# Antibody Fv mutants against a helical site on the nucleocapsid protein

The helices of this nucleocapsid protein pose a mixed chemical problem. Leucine, isoleucine and valine lie among charged and polar side chains, so a binder has to cover hydrophobic surface without leaving the neighbouring polar groups buried and unpaired. All structures and binding outcomes here are computed predictions, not measurements.

Target sequence: MSHIDRMQVELRDLTDKIVALDSFIGGSPIFPQLEFAQQELMVQQLDAMKAYQLILSARIDLAIETE

Starting Fv: VH: EVQLVQSGAEVKKPGSSVKVSCKASGGSSSRLDISWVRQAPGQGLEWMGAIIPDDGSTNYAQKFQGRVTITADESTSTAYMELSSLRSEDTAVYYCARLAKYTGVLRYWGQGTLVTVSS VL: NFMLTQPHSVSESPGKTVTISCTRSSGSIGSSFVQWYQQRPGSAPTTVIYEIAIRASGVPDRFSGSIDSSSNSASLTISGLKTEDEADYYCQSYDKSVDELVFGGGTKLTVL

A model of the two together, with the target as the first chain:
């Protein structure tokens, strides 16, 4: 498995986790029952994962273009 | 740059076959994970099939099963799509696109090849 | 086997926001990623959004993508609409049951 393949698999897995967390925050009846600090940290975690996704997707594009 | 360059336009008679080539060039890996998509005049995009050479697999849309053959020559970085028993309804622009096999994304598209089927 | 249904056309004025829907007929919209392609007249399609919400390189941040489980749909949203956004837009997903790519029927966006 090439380095570019590994990054693409990483991006796919990250996107799956983003979707799962976003769906839980936005749609689960359990989320509003959590401690408020946990709710805030989960929202911050989602933001961090999206920032990671943006950077990883850019790194993949660069690797493909320069190989 | 990553580029997919397709063979030129073709005019074919009903009952014949056409073979369109798609040459991958530019800085990406040597992979020829290629999907083929067609578009009849004024119509939408229609998936035909794909090849993933490392897996030794080809996949064809059920509509084209038995009429389409997709191949790849890794030594020339070229994929091919052959459509047999042509009908006038097969008149379309045929596109190749680089398939990201882990997600089903078509990242880069060829310029398209017009195939006209007329008597 | 599922289908992806898009409106045939949408129109909106420059500077406004438009949303193009992509509704999955069976199974969950979230079970596979959704991609969006732009096709300008006379040109090959280009990728604008992949993996639901990731913008392809060079695509302005006014393009965004999302899914909604309750309507079983994906959406492409274009804010700050410009005349160069006038194009056909296609959603695409992957059908794991038959190992096939599925395209929506396409939406013509007119910017007036």
């Amino acid at each position: 498995m090439s380095h570019i393949d590994r990054m693409q698999v990483e991006l796919r897995d990250l996107t799956d986790k983003i979707v799962a967390l976003d769906s839980f925050i936005g749609g689960s009846p359990i989320f509003p029952q959590l401690e408020f600090a946990q709710q805030e940290l989960m929202v911050q975690q989602l933001d961090a994962m999206k920032a990671y996704q943006l950077i990883l997707s850019a790194r993949i594009d660069l690797a493909i273009e320069t190989e | 740059e990553v580029q997919l360059v397709q063979s030129g336009a073709e005019v074919k008679k009903p009952g014949s076959s056409v073979k369109v080539s798609c040459k991958a060039s530019g800085g990406s890996s040597s992979r020829l994970d290629i999907s083929w998509v067609r578009q009849a005049p004024g119509q939408g995009l229609e998936w035909m099939g794909a090849i993933i050479p490392d897996d030794g697999s080809t996949n064809y849309a059920q509509k084209f099963q038995g009429r389409v053959t997709i191949t790849a020559d890794e030594s020339t970085s070229t994929a091919y799509m052959e459509l047999s028993s042509l009908r006038s309804e097969d008149t379309a622009v045929y596109y190749c696109a680089r398939l990201a096999k882990y997600t089903g994304v078509l990242r880069y598209w060829g310029q398209g090849t017009l195939v006209t089927v007329s008597s | 086997n599922f289908m992806l249904t898009q409106p045939h056309s949408v129109s909106e004025s420059p500077g406004k926001t438009v949303t193009i829907s992509c509704t999955r007929s069976s199974g969950s919209i979230g079970s596979s990623f959704v991609q969006w392609y732009q096709q300008r007249p006379g040109s090959a399609p280009t990728t604008v959004i992949y993996e639901i919400a990731i913008r392809a390189s060079g695509v302005p941040d006014r393009f965004s993508g999302s899914i909604d489980s309750s309507s079983n749909s994906a959406s492409l949203t274009i804010s700050g609409l410009k005349t160069e956004d006038e194009a056909d837009y296609y959603c695409q997903s992957y059908d794991k049951s038959v190992d096939e790519l599925v395209f929506g029927g396409g939406t013509k966006l007119t910017v007036l």

Numbering is sequential along each chain. Binder residues are labelled VH or VL, and unlabelled residues belong to the target. Each mutant is built on and compared with the reference, the best design so far, which is initially the starting Fv.

## 1. VL Ile54→Val

VL Ile54, in CDR-L2, rests against target Leu11 and Gln53. The predicted verdict on the valine variant is an impaired binder, and the reference stands.

The mutant has no reliable pose from which to read contacts. Valine is one carbon smaller, and this starting interface may have little packing to spare.

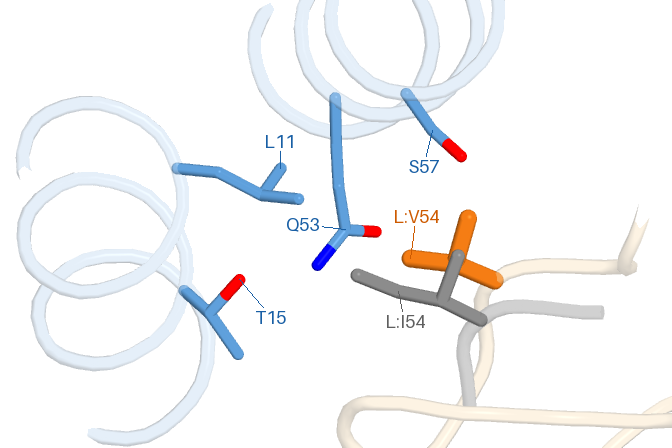
VL Ile54→Val, with the old side chain in gray, the new one in orange, and target Leu11, Thr15, Gln53 and Ser57 in blue. Each close-up shows one of several predicted models, with close polar atoms joined by dashes; the text goes by what most predictions agree on, which may be fewer bonds.

## 2. VH Gly27→Arg

VH Gly27, in CDR-H1, makes a backbone-to-backbone hydrogen bond with target Glu67. Bearing arginine here, the binder is predicted to bind less strongly, so the mutation is dropped.

Its placement on the target is uncertain. Although arginine could complement the acidic end of the target, the loop may need glycine's small size or backbone freedom.

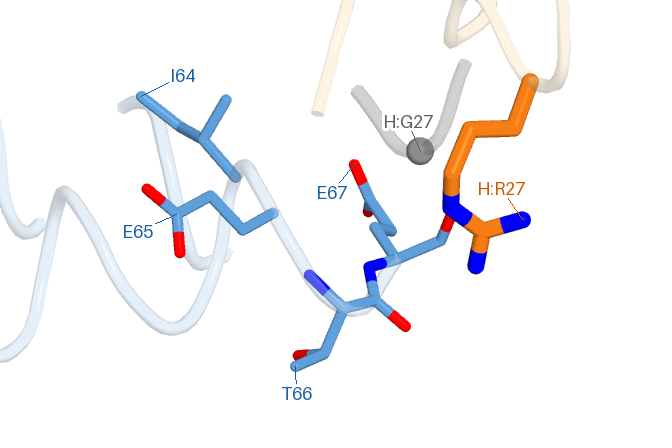
VH Gly27→Arg, overlaid on the reference pose, with target Ile64, Glu65, Thr66 and Glu67.

## 3. VH Ser29→Lys

VH Ser29, also in CDR-H1, has no consistent partner on the target. After the change to lysine, computed affinity holds, and the reference keeps serine.

Lysine finds no lasting contact either, which probably explains why the added charge makes little difference.

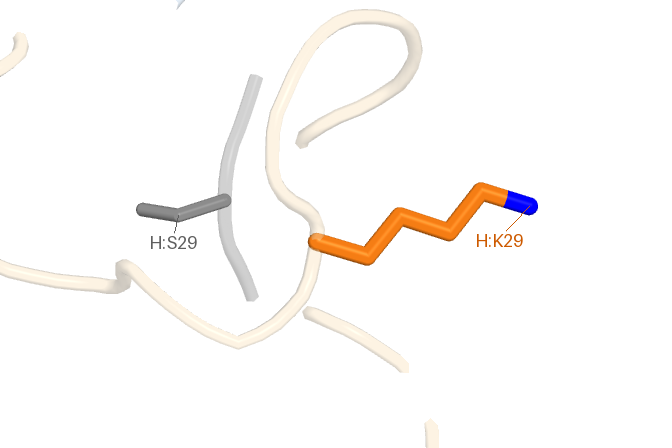
VH Ser29→Lys, with the reference overlaid on the mutant's pose and no target residue near enough to draw.

## 4. VH Gly27→Asn/VL Ser57→Tyr

VH Gly27 bonds to the backbone of target Glu67, while VL Ser57, in CDR-L2, only grazes Asp61. For this pair, predicted binding is lower, and neither mutation is kept.

No dependable pose emerges. A second loss on replacing VH Gly27 fits a preference for glycine, but the bulky tyrosine could also be responsible.

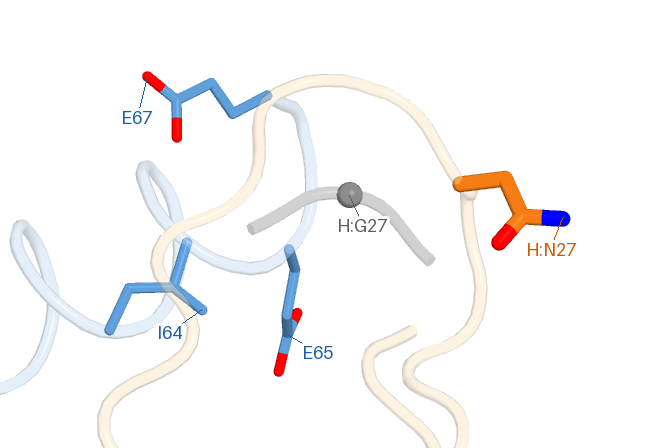
VH Gly27→Asn, overlaid on the reference pose, with target Ile64, Glu65 and Glu67.

## 5. VH Ser29→Lys/VH Thr103→Glu

VH Ser29 lacks a steady contact, and VH Thr103, in CDR-H3, lies against target Arg12. The computed verdict is an impaired binder, and the reference is unchanged.

The pose is too uncertain to assign contacts. Since the lysine alone is neutral, suspicion falls on the glutamate. A nearby arginine does not guarantee a salt bridge, and removing water from a carboxylate can be costly.

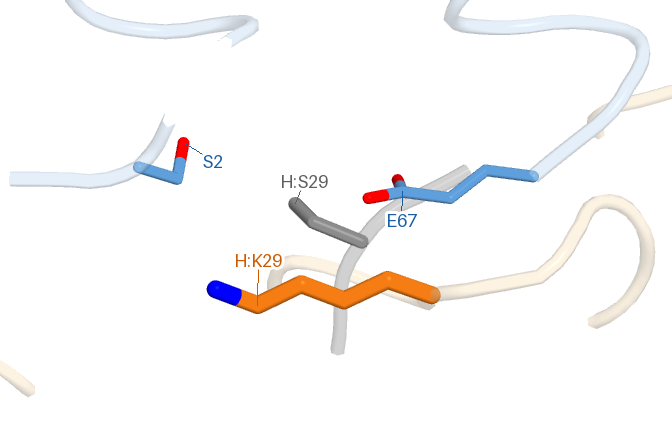
VH Ser29→Lys, overlaid on the reference pose, with target Ser2 and Glu67.

## 6. VL Ala53→Tyr

VL Ala53, in CDR-L2, makes no sustained contact with the target. With tyrosine in its place, the binder is predicted to bind far more strongly, and this mutant becomes the reference.

The tyrosine packs against Ile18, Lys50 and Gln53 and hydrogen-bonds to Asp22. It likely suits this patch because its ring covers nonpolar surface while its hydroxyl satisfies a carboxylate. Elsewhere, VL Ile54 gains contact with Ser57, VL Ser69 bonds to Ser23, and VH Tyr102 trades packing on Met1 for Gln8.

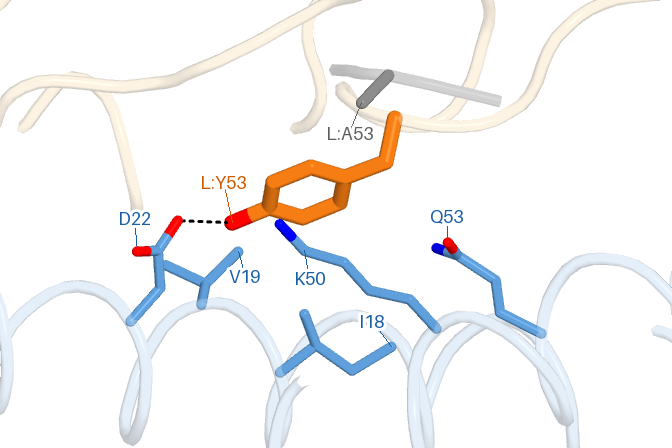
VL Ala53→Tyr with target Ile18, Val19, Asp22, Lys50 and Gln53.

## 7. VH Ala100→Tyr/VH Thr103→Ile

In CDR-H3, VH Ala100 has no stable contact, and VH Thr103 now just brushes target Arg12. As a result of the two mutations, predicted affinity increases, and both enter the reference.

VH Tyr100 lies against Gln8, Ile60 and Ile64 and hydrogen-bonds to Asp61, while VH Ile103 meets Gln8 and Leu11. VH Lys101 gains a salt bridge to Asp5 and a backbone hydrogen bond to Gln8, and VH Val2 reaches Glu65. Better coverage of hydrophobic surface on both helices is a plausible cause, though neither mutation can be credited alone.

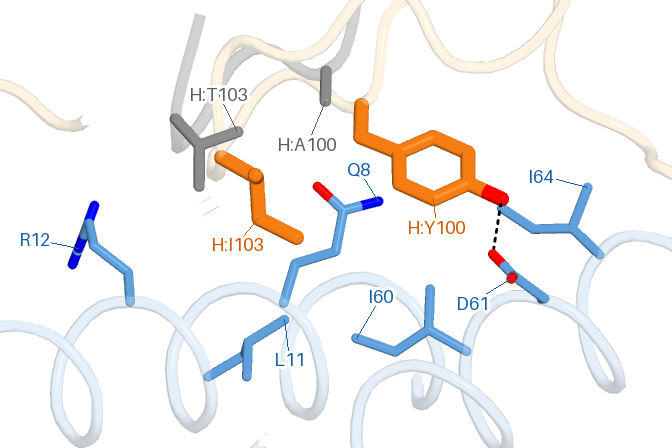
VH Ala100→Tyr/VH Thr103→Ile with target Gln8, Leu11, Arg12, Ile60, Asp61 and Ile64.

## 8. VL Ile54→Val

In the present reference, VL Ile54 touches target Leu11, Gln53 and Ser57. The modelled verdict on valine is an equivalent binder, so isoleucine stays.

Valine retains only Gln53, while VL Tyr50 gains a hydrogen bond to Asp61. The same mutation is harmful in the starting Fv, which suggests that the broader interface can now absorb a small loss of packing.

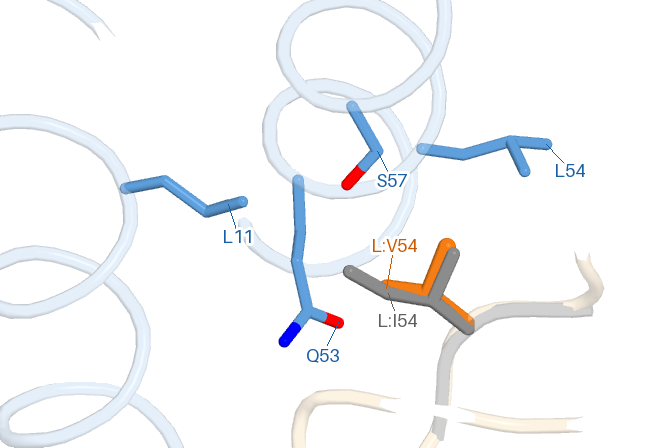
VL Ile54→Val with target Leu11, Gln53, Leu54 and Ser57.

## 9. VL Tyr50→His

The framework residue VL Tyr50 leans on target Ser57. Bearing histidine, the binder is expected to bind with about the same strength, and the reference stands.

Histidine hydrogen-bonds to Ser57, but VL Glu51 loses its bond to Thr15 and VL Tyr53 its packing against Gln53. These changes may roughly cancel.

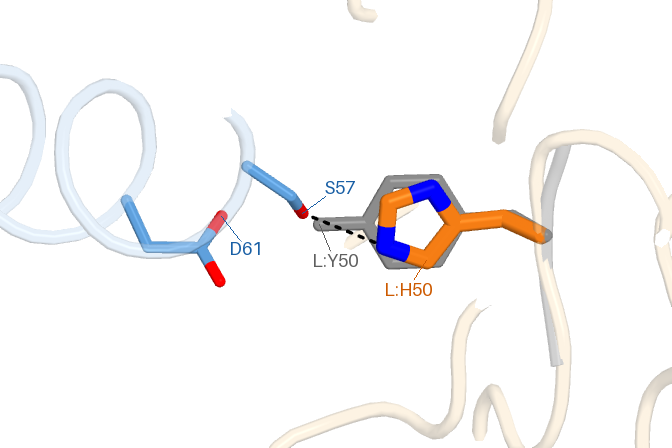
VL Tyr50→His with target Ser57 and Asp61.

## 10. VL Phe33→Gly

VL Phe33, in CDR-L1, covers target Arg12, Thr15 and Asp16. For the glycine mutant, predicted binding is higher, and it becomes the reference.

Glycine hardly touches Arg12, but that arginine now forms a salt bridge with VL Glu51 and a hydrogen bond with the backbone of VL Ser31. VL Ile67 also reaches Val19, while VL Glu51 gives up its bond to Thr15. The ring may have been obstructing better partners for Arg12, so a side chain in contact is not necessarily a helpful one.

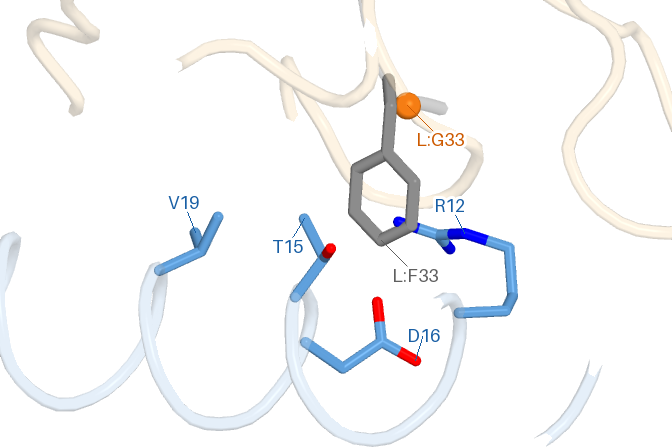
VL Phe33→Gly with target Arg12, Thr15, Asp16 and Val19.

## 11. VH Arg31→Val

VH Arg31, in CDR-H1, hydrogen-bonds to target Ser2, touches Ile4 and forms a salt bridge with Asp5. On changing it to valine, computed affinity holds, and arginine is retained.

Valine settles against Ile64 instead. Either this compensates, or the arginine adds little when VH Lys101 already pairs with Asp5.

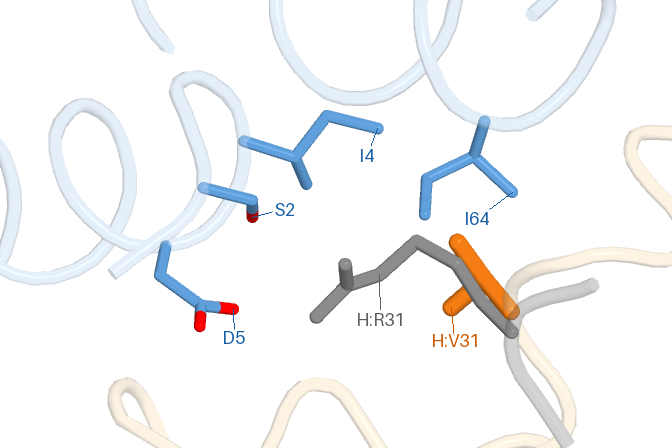
VH Arg31→Val with target Ser2, Ile4, Asp5 and Ile64.

## 12. VL Gly33→Leu/VL Ile52→Glu

VL Gly33 skims target Arg12, and VL Ile52, in CDR-L2, lightly touches Thr15 and Val19. For this variant the predicted verdict is a severely impaired binder, and both mutations are discarded.

Leucine presses against Arg12 and Thr15, while glutamate scarcely reaches Thr15. Arg12 loses its links to VL Ser31 and VL Glu51, and VH Ser28 loses its backbone bond to Ile64, although VH Arg98 gains a salt bridge to Glu67. Leucine may crowd Arg12 as phenylalanine seems to, but an unpaired charge at VL 52 could also be costly. The two effects cannot be separated here.

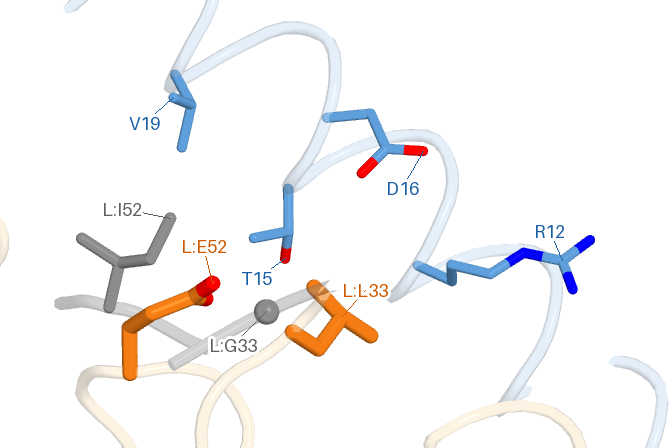
VL Gly33→Leu/VL Ile52→Glu with target Arg12, Thr15, Asp16 and Val19.

## 13. VH Lys101→His/VL Tyr50→Leu

VH Lys101 pairs with target Asp5 and bonds through its backbone to Gln8, while VL Tyr50 rests on Ser57. Carrying both mutations, the binder has essentially unchanged predicted strength, and neither is adopted.

Histidine keeps the backbone bond but not the salt bridge, and leucine only grazes Ser57. Arg12 gains packing from VH Ile103 and switches its backbone partner from VL Ser31 to VL Ser32. Neither original side chain appears essential.

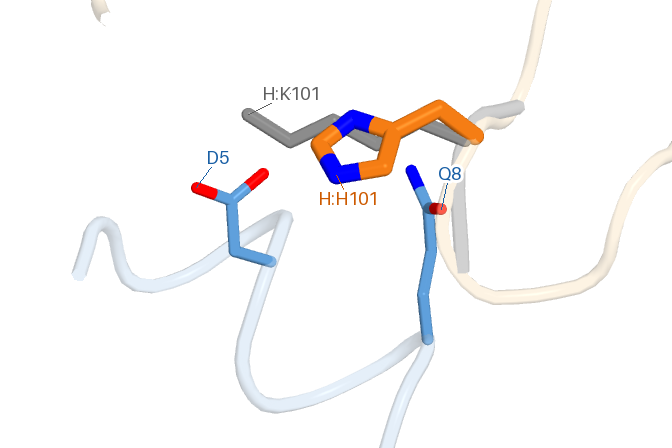
VH Lys101→His with target Asp5 and Gln8.

## 14. VH Tyr102→Glu

VH Tyr102, in CDR-H3, spans target Met1, Asp5, Gln8 and Val9, and its backbone bonds to Gln8. With glutamate here, modelled affinity holds, and the reference keeps tyrosine.

Glutamate preserves the backbone bond and the packing against Gln8 and Val9. The ring's contacts with Met1 and Asp5 therefore seem dispensable.

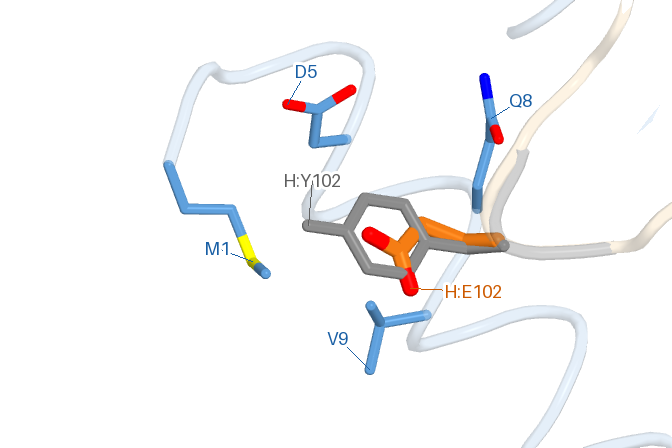
VH Tyr102→Glu with target Met1, Asp5, Gln8 and Val9.

## 15. VH Tyr108→Glu

VH Tyr108, at the end of CDR-H3, hydrogen-bonds to target Glu65. For the glutamate mutant, predicted binding is steady, and the reference stands.

Glutamate has no persistent contact. VH Ser28 exchanges its backbone-to-backbone bond with Ile64 for another hydrogen bond to that backbone, and shifts its packing from Glu67 to Glu65. This edge of the interface appears able to adjust at little cost.

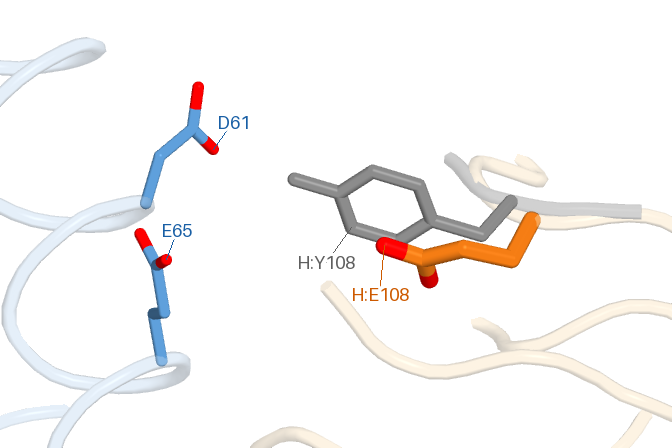
VH Tyr108→Glu with target Asp61 and Glu65.

## 16. VH Tyr102→Arg

VH Tyr102 still contacts target Met1, Asp5, Gln8 and Val9. The computed verdict on arginine is an equivalent binder, and it is not carried forward.

Like glutamate, arginine keeps the backbone bond to Gln8 and lies against Gln8 and Val9. That opposite charges fare alike suggests that the backbone and the first side-chain carbons do the work here.

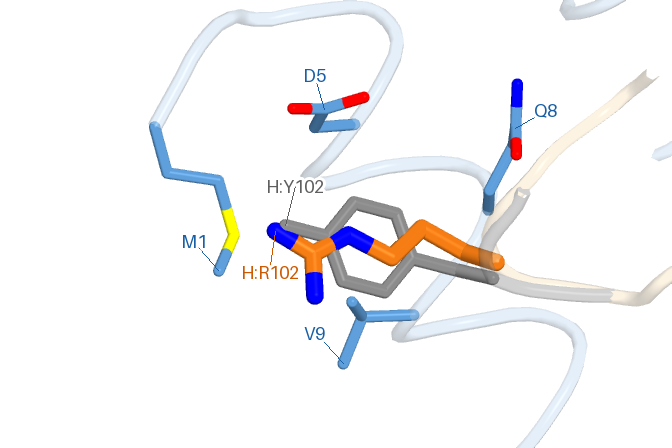
VH Tyr102→Arg with target Met1, Asp5, Gln8 and Val9.

## 17. VL Ile54→Val

With VL Gly33 now in the reference, VL Ile54 continues to touch target Leu11, Gln53 and Ser57. Bearing valine, the binder is predicted to bind about as strongly, and isoleucine remains.

Valine keeps Gln53 and Ser57 but loses Leu11, and VL Tyr50 again bonds to Asp61. As in mutant 8, the surrounding contacts probably cushion the loss.

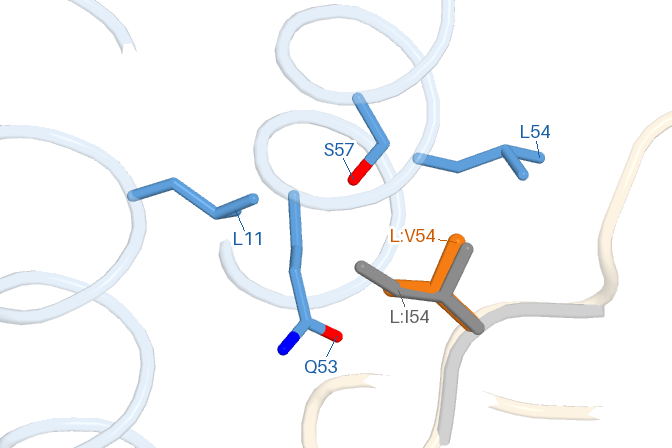
VL Ile54→Val with target Leu11, Gln53, Leu54 and Ser57.

## The final design and what the target wants

The best design overall is mutant 10, which carries VH Ala100→Tyr/VH Thr103→Ile/VL Phe33→Gly/VL Ala53→Tyr. Its predicted binding is far better than that of the starting Fv, and its interface is modelled with confidence.

Final Fv: VH: EVQLVQSGAEVKKPGSSVKVSCKASGGSSSRLDISWVRQAPGQGLEWMGAIIPDDGSTNYAQKFQGRVTITADESTSTAYMELSSLRSEDTAVYYCARLYKYIGVLRYWGQGTLVTVSS VL: NFMLTQPHSVSESPGKTVTISCTRSSGSIGSSGVQWYQQRPGSAPTTVIYEIYIRASGVPDRFSGSIDSSSNSASLTISGLKTEDEADYYCQSYDKSVDELVFGGGTKLTVL

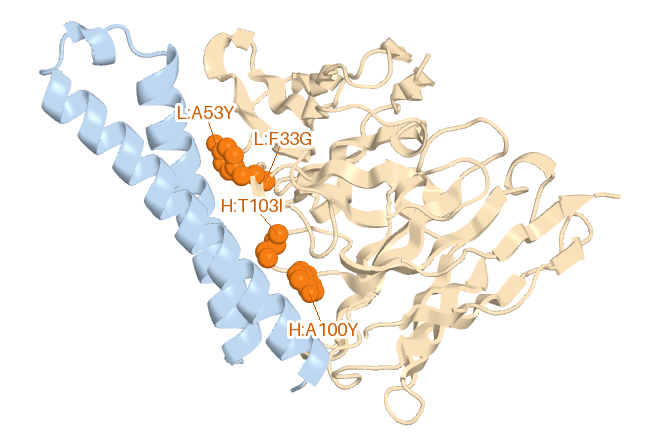
The final complex, with the target in pale blue, the binder in pale orange, and side chains that differ from the start as orange spheres.

The predictions favor an interface carried by CDR-L2 and CDR-H3, with side chains that cover hydrophobic surface and satisfy nearby acids. The clearest case is tyrosine at VL 53, against target Ile18 and Asp22. Tyrosine at VH 100 and isoleucine at VH 103 are favored as a pair, covering Leu11, Ile60 and Ile64 and bonding to Asp61. Glycine is preferred at VL 33, apparently because it lets Arg12 reach VL Glu51 and the CDR-L1 backbone.

In the expanded interface, VH 31, 101, 102 and 108 and VL 50 and 54 tolerate the replacements tried, though isoleucine is the safer choice at VL 54. The predictions disfavor bulk at VL 33 and, in the starting Fv, replacement of VH Gly27. They also caution against glutamate at VH 103 or VL 52, although that evidence comes only from double mutants.